Nanobody interface swaps against a Leptospira VOC family protein

The site on this VOC family protein from Leptospira posed a problem of mixed chemistry. A binder had to cover a few nonpolar side chains while accommodating lysines, glutamates and exposed backbone, all costly to bury without polar partners. Structures, and any gain, loss or retention of binding, were computed rather than measured.

Target sequence: MQKFYSVNLHGGEDTAKAAEFYKQLFGWQEGTLSEGHSELWANDSLRIVFSRPTKNCPVSPGTITMEFYDLPDFSKSGLVREEGTGNSSSYLSYLDPWKNRIWVYVR

Starting nanobody: DVQLQESGGGSVQAGGSLTLSCTASGLSVRKYFMGWYRQAPGKERELIATITSDGLTGYKDSVQGRFIITRDNTGDNTKSTVTLQMNRLKPEDTAVYYCNTDKAGSDDETWGQGTRVTVSS

This is the structural model for those sequences.
């Protein structure tokens, strides 16, 4: 029997900073915090791990999609808004300081 | 290995302009995401502008409309040059500016040495 464990995002050199960024941004539940490995729970079943990339354990920046009832205001956050929306106008696209991408969908 | 060289920093009065340049060497330019960060004294390094391999740009709200990131995708495949044109500079733009590159599937980020920008009032 298989079990979903986690999705890993790029956490930079001190992954606790990335986890705190996402905790402040989305209110995700705190799990383990450390320099090399940090975890948040995006919901009861979805563990998000922020990983330090190394030769033995490479990790690339990833993309998540978040859905909101109202357009969020990220102007005071550390996010960068990407412009030039390609072929789709249904999502806003942001990058975090570790170059993970967040697509934002408004209901 | 990736090598980065920033240039173009200096001192300028408020309202002035500067152009920063970042050259990445030893890499295929088509795969590389490039970003500009800045760090003011006593503050965390912040991401301010990005450009993808396909030319999709992104800006932090505080520089939107004043800074323009562009990328030269012509020429030598072992080099990629990204330019940050900074207009209507303000004293709060004073910082050390770093370029950074990532490629898909990369092991580590690559950082430049930084170029200092000072904006006097």
């Amino acid at each position: 029997m298989q079990k979903f464990y986690s999705v890993n995002l790029h956490g930079g050199e001190d992954t606790a900073k990335a986890a705190e960024f996402y905790k402040q941004l989305f209110g995700w539940q705190e799990g383990t915090l450390s320099e090399g490995h940090s975890e948040l729970w995006a919901n009861d079943s979805l563990r998000i791990v922020f990983s330090r990339p190394t030769k033995n354990c490479p990790v690339s920046p990833g993309t998540i999609t978040m859905e909101f009832y109202d357009l969020p205001d990220f102007s005071k956050s550390g996010l960068v808004r990407e412009e030039g929306t390609g072929n789709s106008s249904s999502y806003l696209s942001y990058l975090d300081p570790w170059k993970n991408r967040i697509w934002v969908y408004v209901r | 290995d990736v090598q980065l060289q920033e240039s173009g920093g200096g001192s300028v009065q408020a309202g002035g302009s500067l152009t920063l340049s970042c050259t990445a060497s030893g890499l295929s330019v088509r795969k590389y995401f490039m970003g500009w960060y800045r760090q003011a004294p006593g503050k965390e390094r912040e991401l301010i502008a990005t450009i993808t391999s396909d030319g999709l740009t992104g800006y932090k709200d505080s520089v939107q409309g004043r800074f323009i990131i562009t990328r030269d995708n012509t020429g030598d495949n072992t080099k990629s040059t990204v330019t940050l044109q900074m207009n209507r500079l303000k004293p709060e733009d004073t910082a050390v500016y770093y370029c950074n590159t990532d490629k898909a599937g990369s092991d580590d980020e690559t950082w430049g040495q930084g170029t200092r920008v000072t904006v006097s009032s």

Numbering is sequential along each chain and follows no antibody scheme. Residues belong to the binder unless identified as the target's.

In the starting model, T57 and Y59 in CDR2 formed backbone-to-backbone hydrogen bonds with target E83 and R81, respectively. F33 and T50 rested against target L95, while F33, Y37, N100 and D102 gathered around target K99. This design was the first running best.

1. L56Y+G58S ranked far worse than the starting design. In CDR2, L56 had lain against target E82, E83 and G84, and G58 had grazed target V80 to E83. The variant could not be placed reliably. A larger ring, or a side chain where glycine had none, may have crowded the paired backbones.

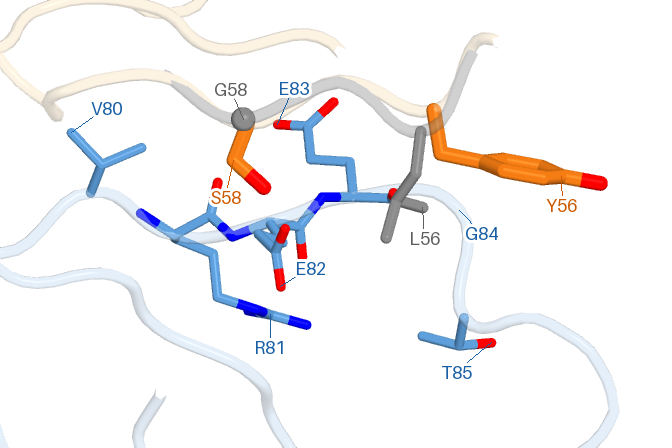
L56Y+G58S is overlaid on the earlier pose beside target V80 to T85, with old side chains gray, new ones orange and target residues blue. Here and below, any dashes link polar atoms that lie close in one sampled model; the description keeps to bonds found in a majority of the models.

2. T50V+Y59F greatly reduced predicted binding. T50 had contacted target L95, and Y59 had leaned on target E83 while bonding to the backbone of target R81. Each swap roughly preserved shape but removed a hydroxyl. No dependable complex emerged, and the old contacts did not explain the loss.

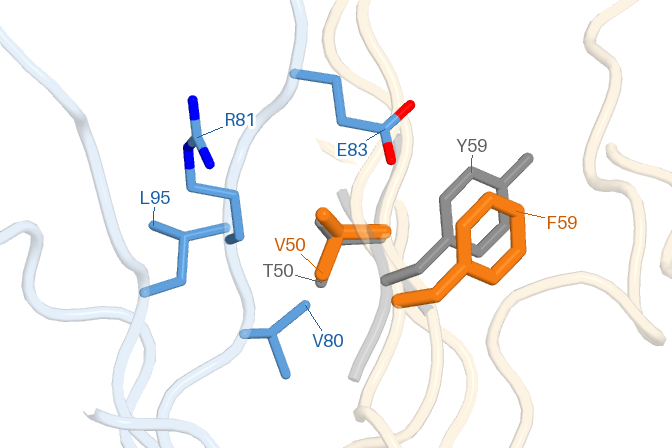
T50V+Y59F is shown with target V80, R81, E83 and L95.

3. F33Y+Y59K came out far behind in the prediction. F33 in CDR1 had spanned target L95 and K99, where an added hydroxyl might have been hard to bury. Lysine at 59 offered a charge complementary to target E83 but gave up the ring that lay against it. With the binding mode uncertain, neither explanation could be checked.

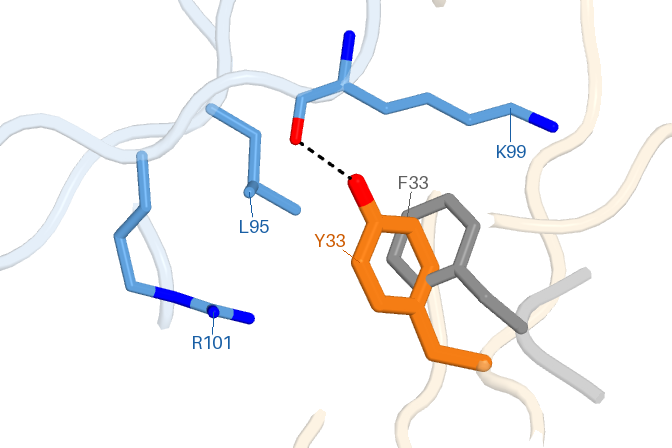
F33Y is shown with target L95, K99 and R101.

4. T57D+N100Q underperformed badly in silico. T57 had paired with the backbone of target E83, and N100 in CDR3 had hydrogen-bonded to target K99. The new contacts were unresolved. Aspartate may have been repelled by the target glutamate, and the longer glutamine may have fitted poorly beside the lysine.

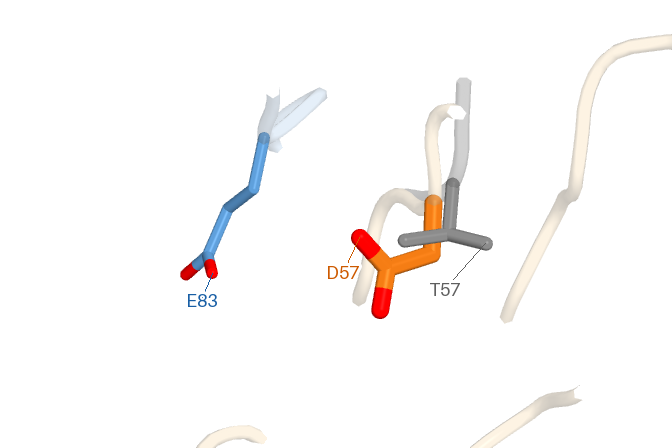
T57D is shown beside target E83.

5. F33Q+L56K ranked much lower than the running best and yielded no trustworthy arrangement. Both swaps replaced nonpolar side chains, one against target L95 and K99, the other against target E82 to G84. Any attraction between the new lysine and the target glutamates was apparently too little to rescue the pair.

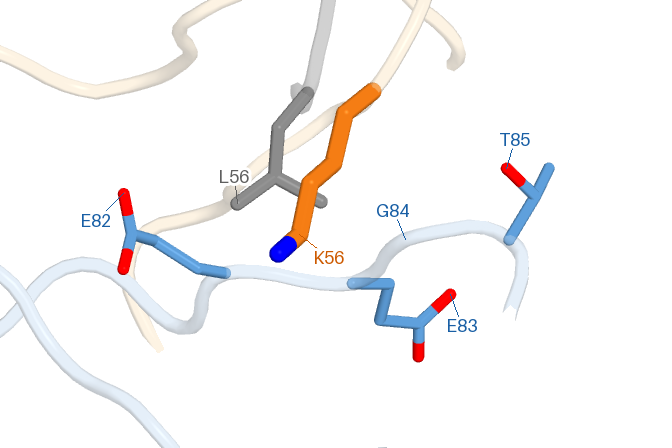
L56K is shown with target E82, E83, G84 and T85.

6. With G58M+E109Y, predicted binding was sharply reduced. G58 had only skimmed target V80 to E83, and E109 in CDR3 had made marginal contact with target H10. The larger side chains produced no credible interface, possibly because methionine needed more room than position 58 allowed.

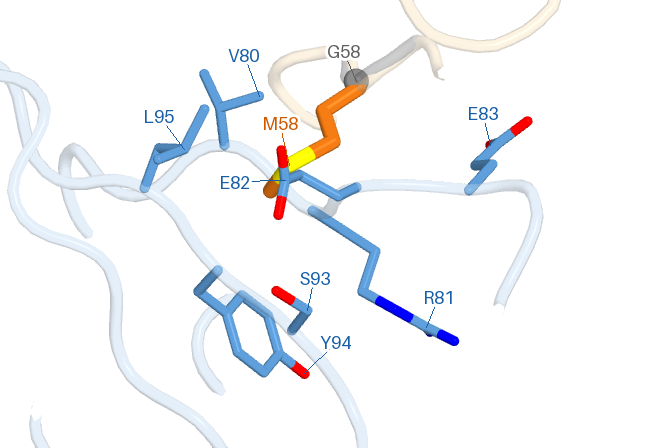
G58M is overlaid on the earlier pose, with target V80 to E83 and S93 to L95.

7. F33I+D102W fell far behind in the prediction. F33 and D102 had both touched target K99, with F33 also reaching target L95. Although the variant's placement was uncertain, trading a flat ring for a branched chain and a small acid for a bulky indole plausibly spoiled the fit and charge around that lysine.

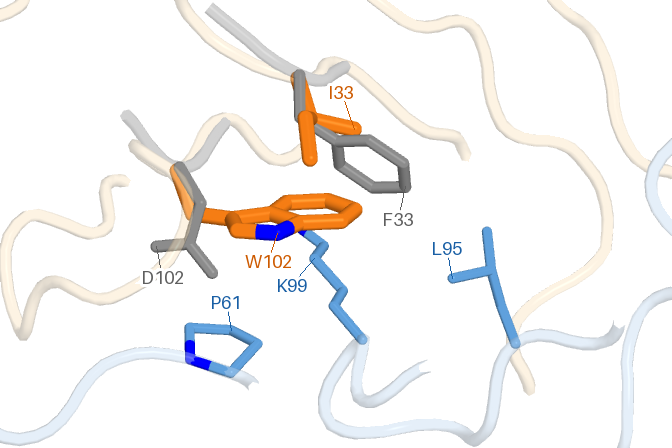
F33I+D102W is overlaid on the earlier pose, with target P61, L95 and K99.

8. T50E+T101Q ranked far lower, leaving no reliable new contacts to inspect. T50 had sat against target L95, whereas T101 had scarcely reached target K99. A carboxylate beside the nonpolar leucine was a likely liability, although its effect could not be separated from that of the glutamine.

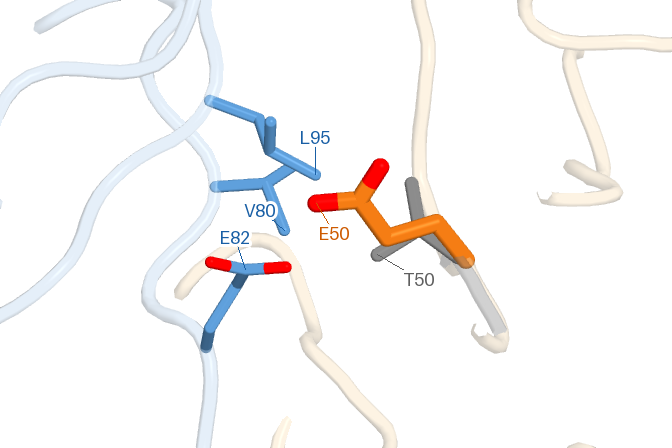
T50E is overlaid on the earlier pose, with target V80, E82 and L95.

9. G58S+G105Q strongly underperformed in silico. G58 had brushed target V80 to E83, and the backbone of G105 in CDR3 had hydrogen-bonded to target S60. The variant found no convincing orientation. Glycine permits close approaches and unusual backbone angles, which may have mattered at 58, where serine had also featured in round 1.

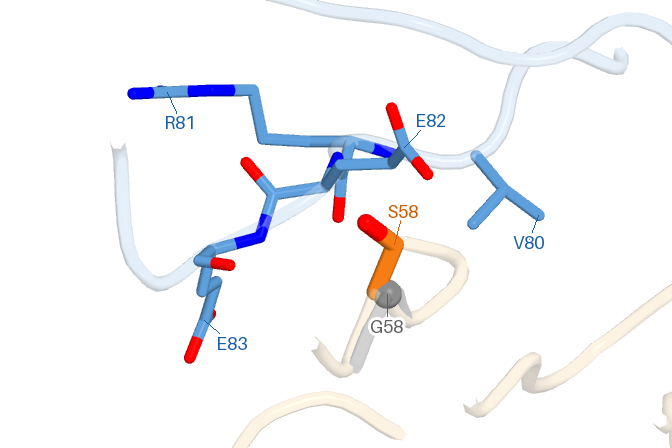
G58S is overlaid on the earlier pose, with target V80 to E83.

10. Y59F+N100V improved predicted binding and became the running best. F59 kept the backbone bond to target R81 and the contact with target E83, so neither required the hydroxyl. V100 gave up the hydrogen bond to target K99 and had no persistent target partner. Elsewhere, E109 gained a salt bridge to target K99 and framework K60 met target G78, while Y37 and D102 lost their packing against target K99, as did L47 against target P97. Valine may have helped indirectly by rearranging the lysine's partners, but neither swap was tested alone.

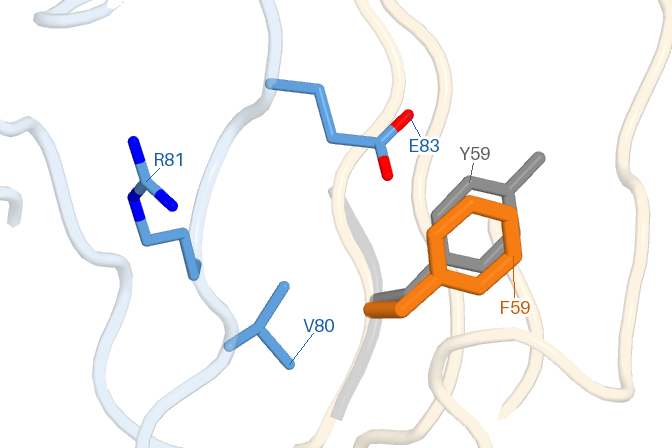
Y59F is shown with target V80, R81 and E83.

11. D102N+E109G ranked far worse than the new running best, in which D102 and E109 both formed salt bridges with target K99. The swaps removed both charges, and no well-defined complex remained. This suggested that the lysine needed at least one acidic partner from CDR3.

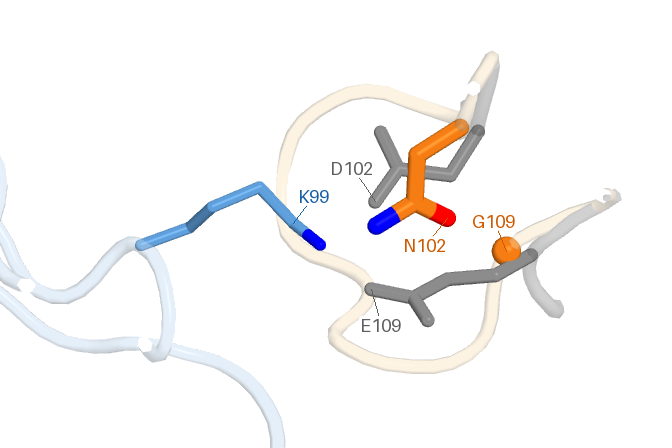
D102N+E109G is overlaid on the earlier pose beside target K99.

12. L56P+F59Y markedly reduced predicted binding. In the running best, L56 had contacted target E82 and T85, and F59 had engaged target R81 and E83. The variant's contacts could not be assigned. Because tyrosine had made the same contacts in the starting design, proline was the likelier cause, perhaps by distorting the backbone next to T57.

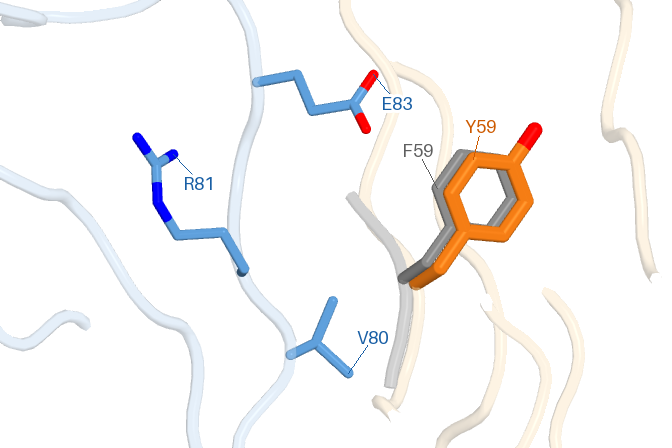
F59Y is shown with target V80, R81 and E83.

13. T57I+G105Y left predicted binding essentially unchanged and was not carried forward. I57 retained the backbone pairing with target E83, while packing replaced threonine's additional hydrogen bond to that residue. Y105 lost glycine's backbone bond to target S60 and only brushed it. Either both swaps were tolerated or their effects cancelled.

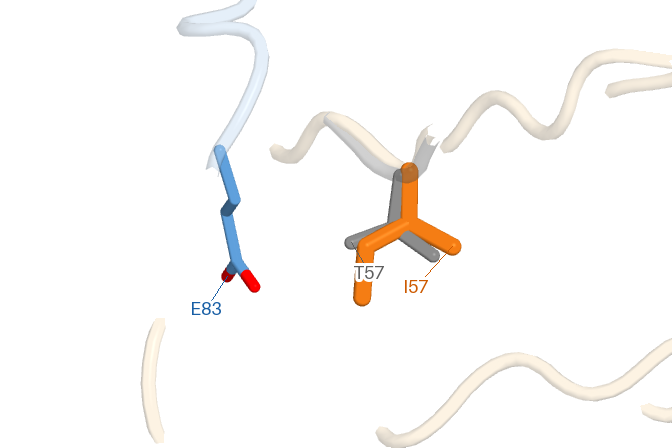
T57I is shown beside target E83.

14. T57M+G58A came out far behind in the prediction, with no secure placement. T57 had hydrogen-bonded to target E83, and G58 had lightly touched target V80 to E83. Since position 57 had just accepted a nonpolar residue, even alanine's methyl may have been too large at 58, although methionine could also have contributed.

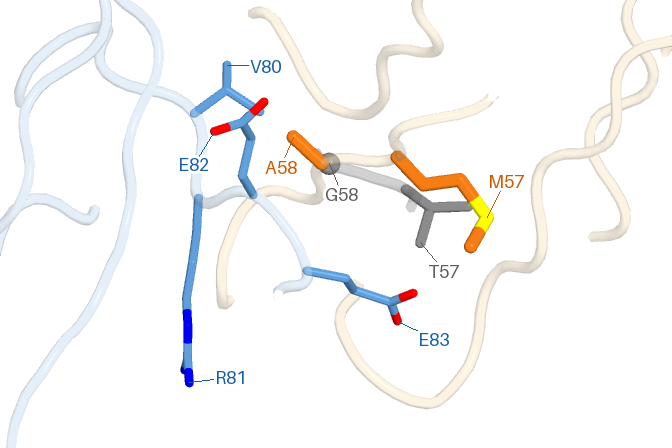
T57M+G58A is shown with target V80 to E83.

15. L56S+E109D ranked much lower than the running best. L56 had covered target E82 and T85, and E109 had formed a salt bridge with target K99. The new geometry was indeterminate. Small, polar serine probably sacrificed leucine's packing, while aspartate kept the charge with a shorter reach.

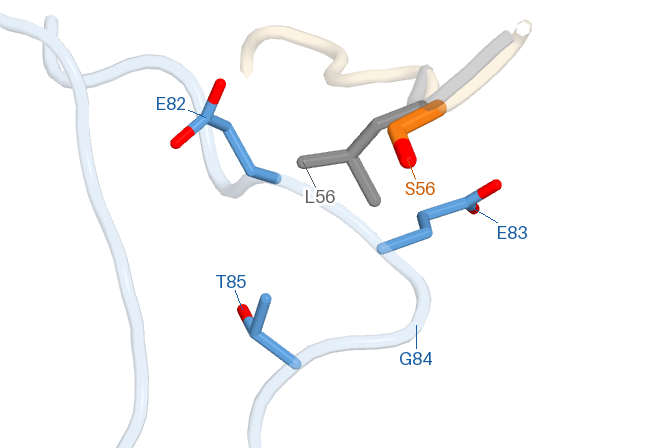
L56S is overlaid on the earlier pose, with target E82 to T85.

16. D107Y+E109D outperformed the running best by a wide margin in silico and replaced it. D107 in CDR3 had touched only target P53, whereas Y107 lay across target P53, T54, K55 and P58. D109 preserved the salt bridge to target K99, and D102 regained its packing there. Aromatic rings suit proline rings and the aliphatic part of lysine, so the broader contact plausibly drove the gain, though the swaps were not separated. The presence of E109D here also pointed to L56S as the likelier liability in round 15.

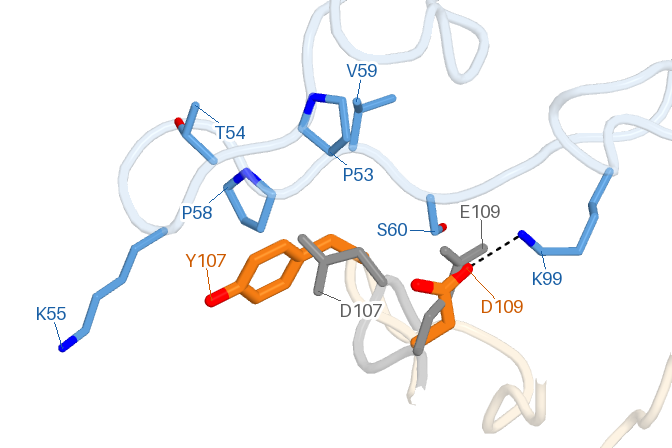
D107Y+E109D is shown with target P53, T54, K55, P58, V59, S60 and K99.

The best design overall carried Y59F+N100V+D107Y+E109D. It ranked far higher than the start, and its interface was predicted with moderate confidence.

Final nanobody: DVQLQESGGGSVQAGGSLTLSCTASGLSVRKYFMGWYRQAPGKERELIATITSDGLTGFKDSVQGRFIITRDNTGDNTKSTVTLQMNRLKPEDTAVYYCVTDKAGSYDDTWGQGTRVTVSS

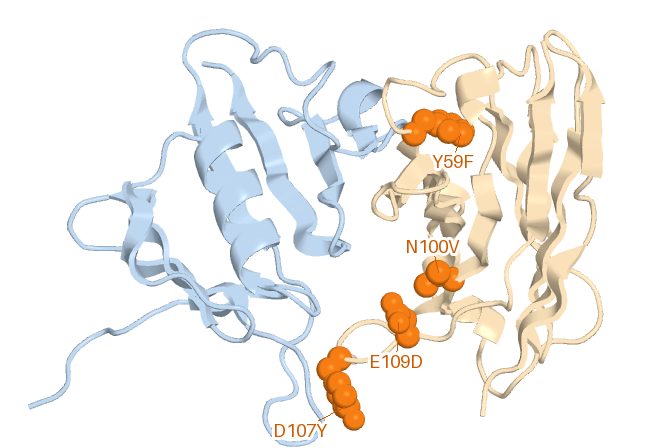
The final complex is shown with the target pale blue, the binder pale orange and the side chains that differ from the start as orange spheres.

For this target, the predictions favored a binder that paired its backbone at 57 and 59 with target E83 and R81, supported by leucine at 56, glycine at 58 and an aromatic ring at 59. They also favored acids at 102 and 109 around target K99, and tyrosine at 107 across the target loop bearing P53 and P58. F33 and T50 covered target L95, while the framework supplied hydrogen bonds from Y37 to target P97 and K99 and a salt bridge from E44 to target K17. Position 100 could be valine, with no direct bond to the target.

Because swaps came in pairs, these individual preferences remained inferences. The predictions disfavored designs that added a side chain at 58, replaced F33, T50 or L56, placed an acid at 57, or stripped both acids from around target K99.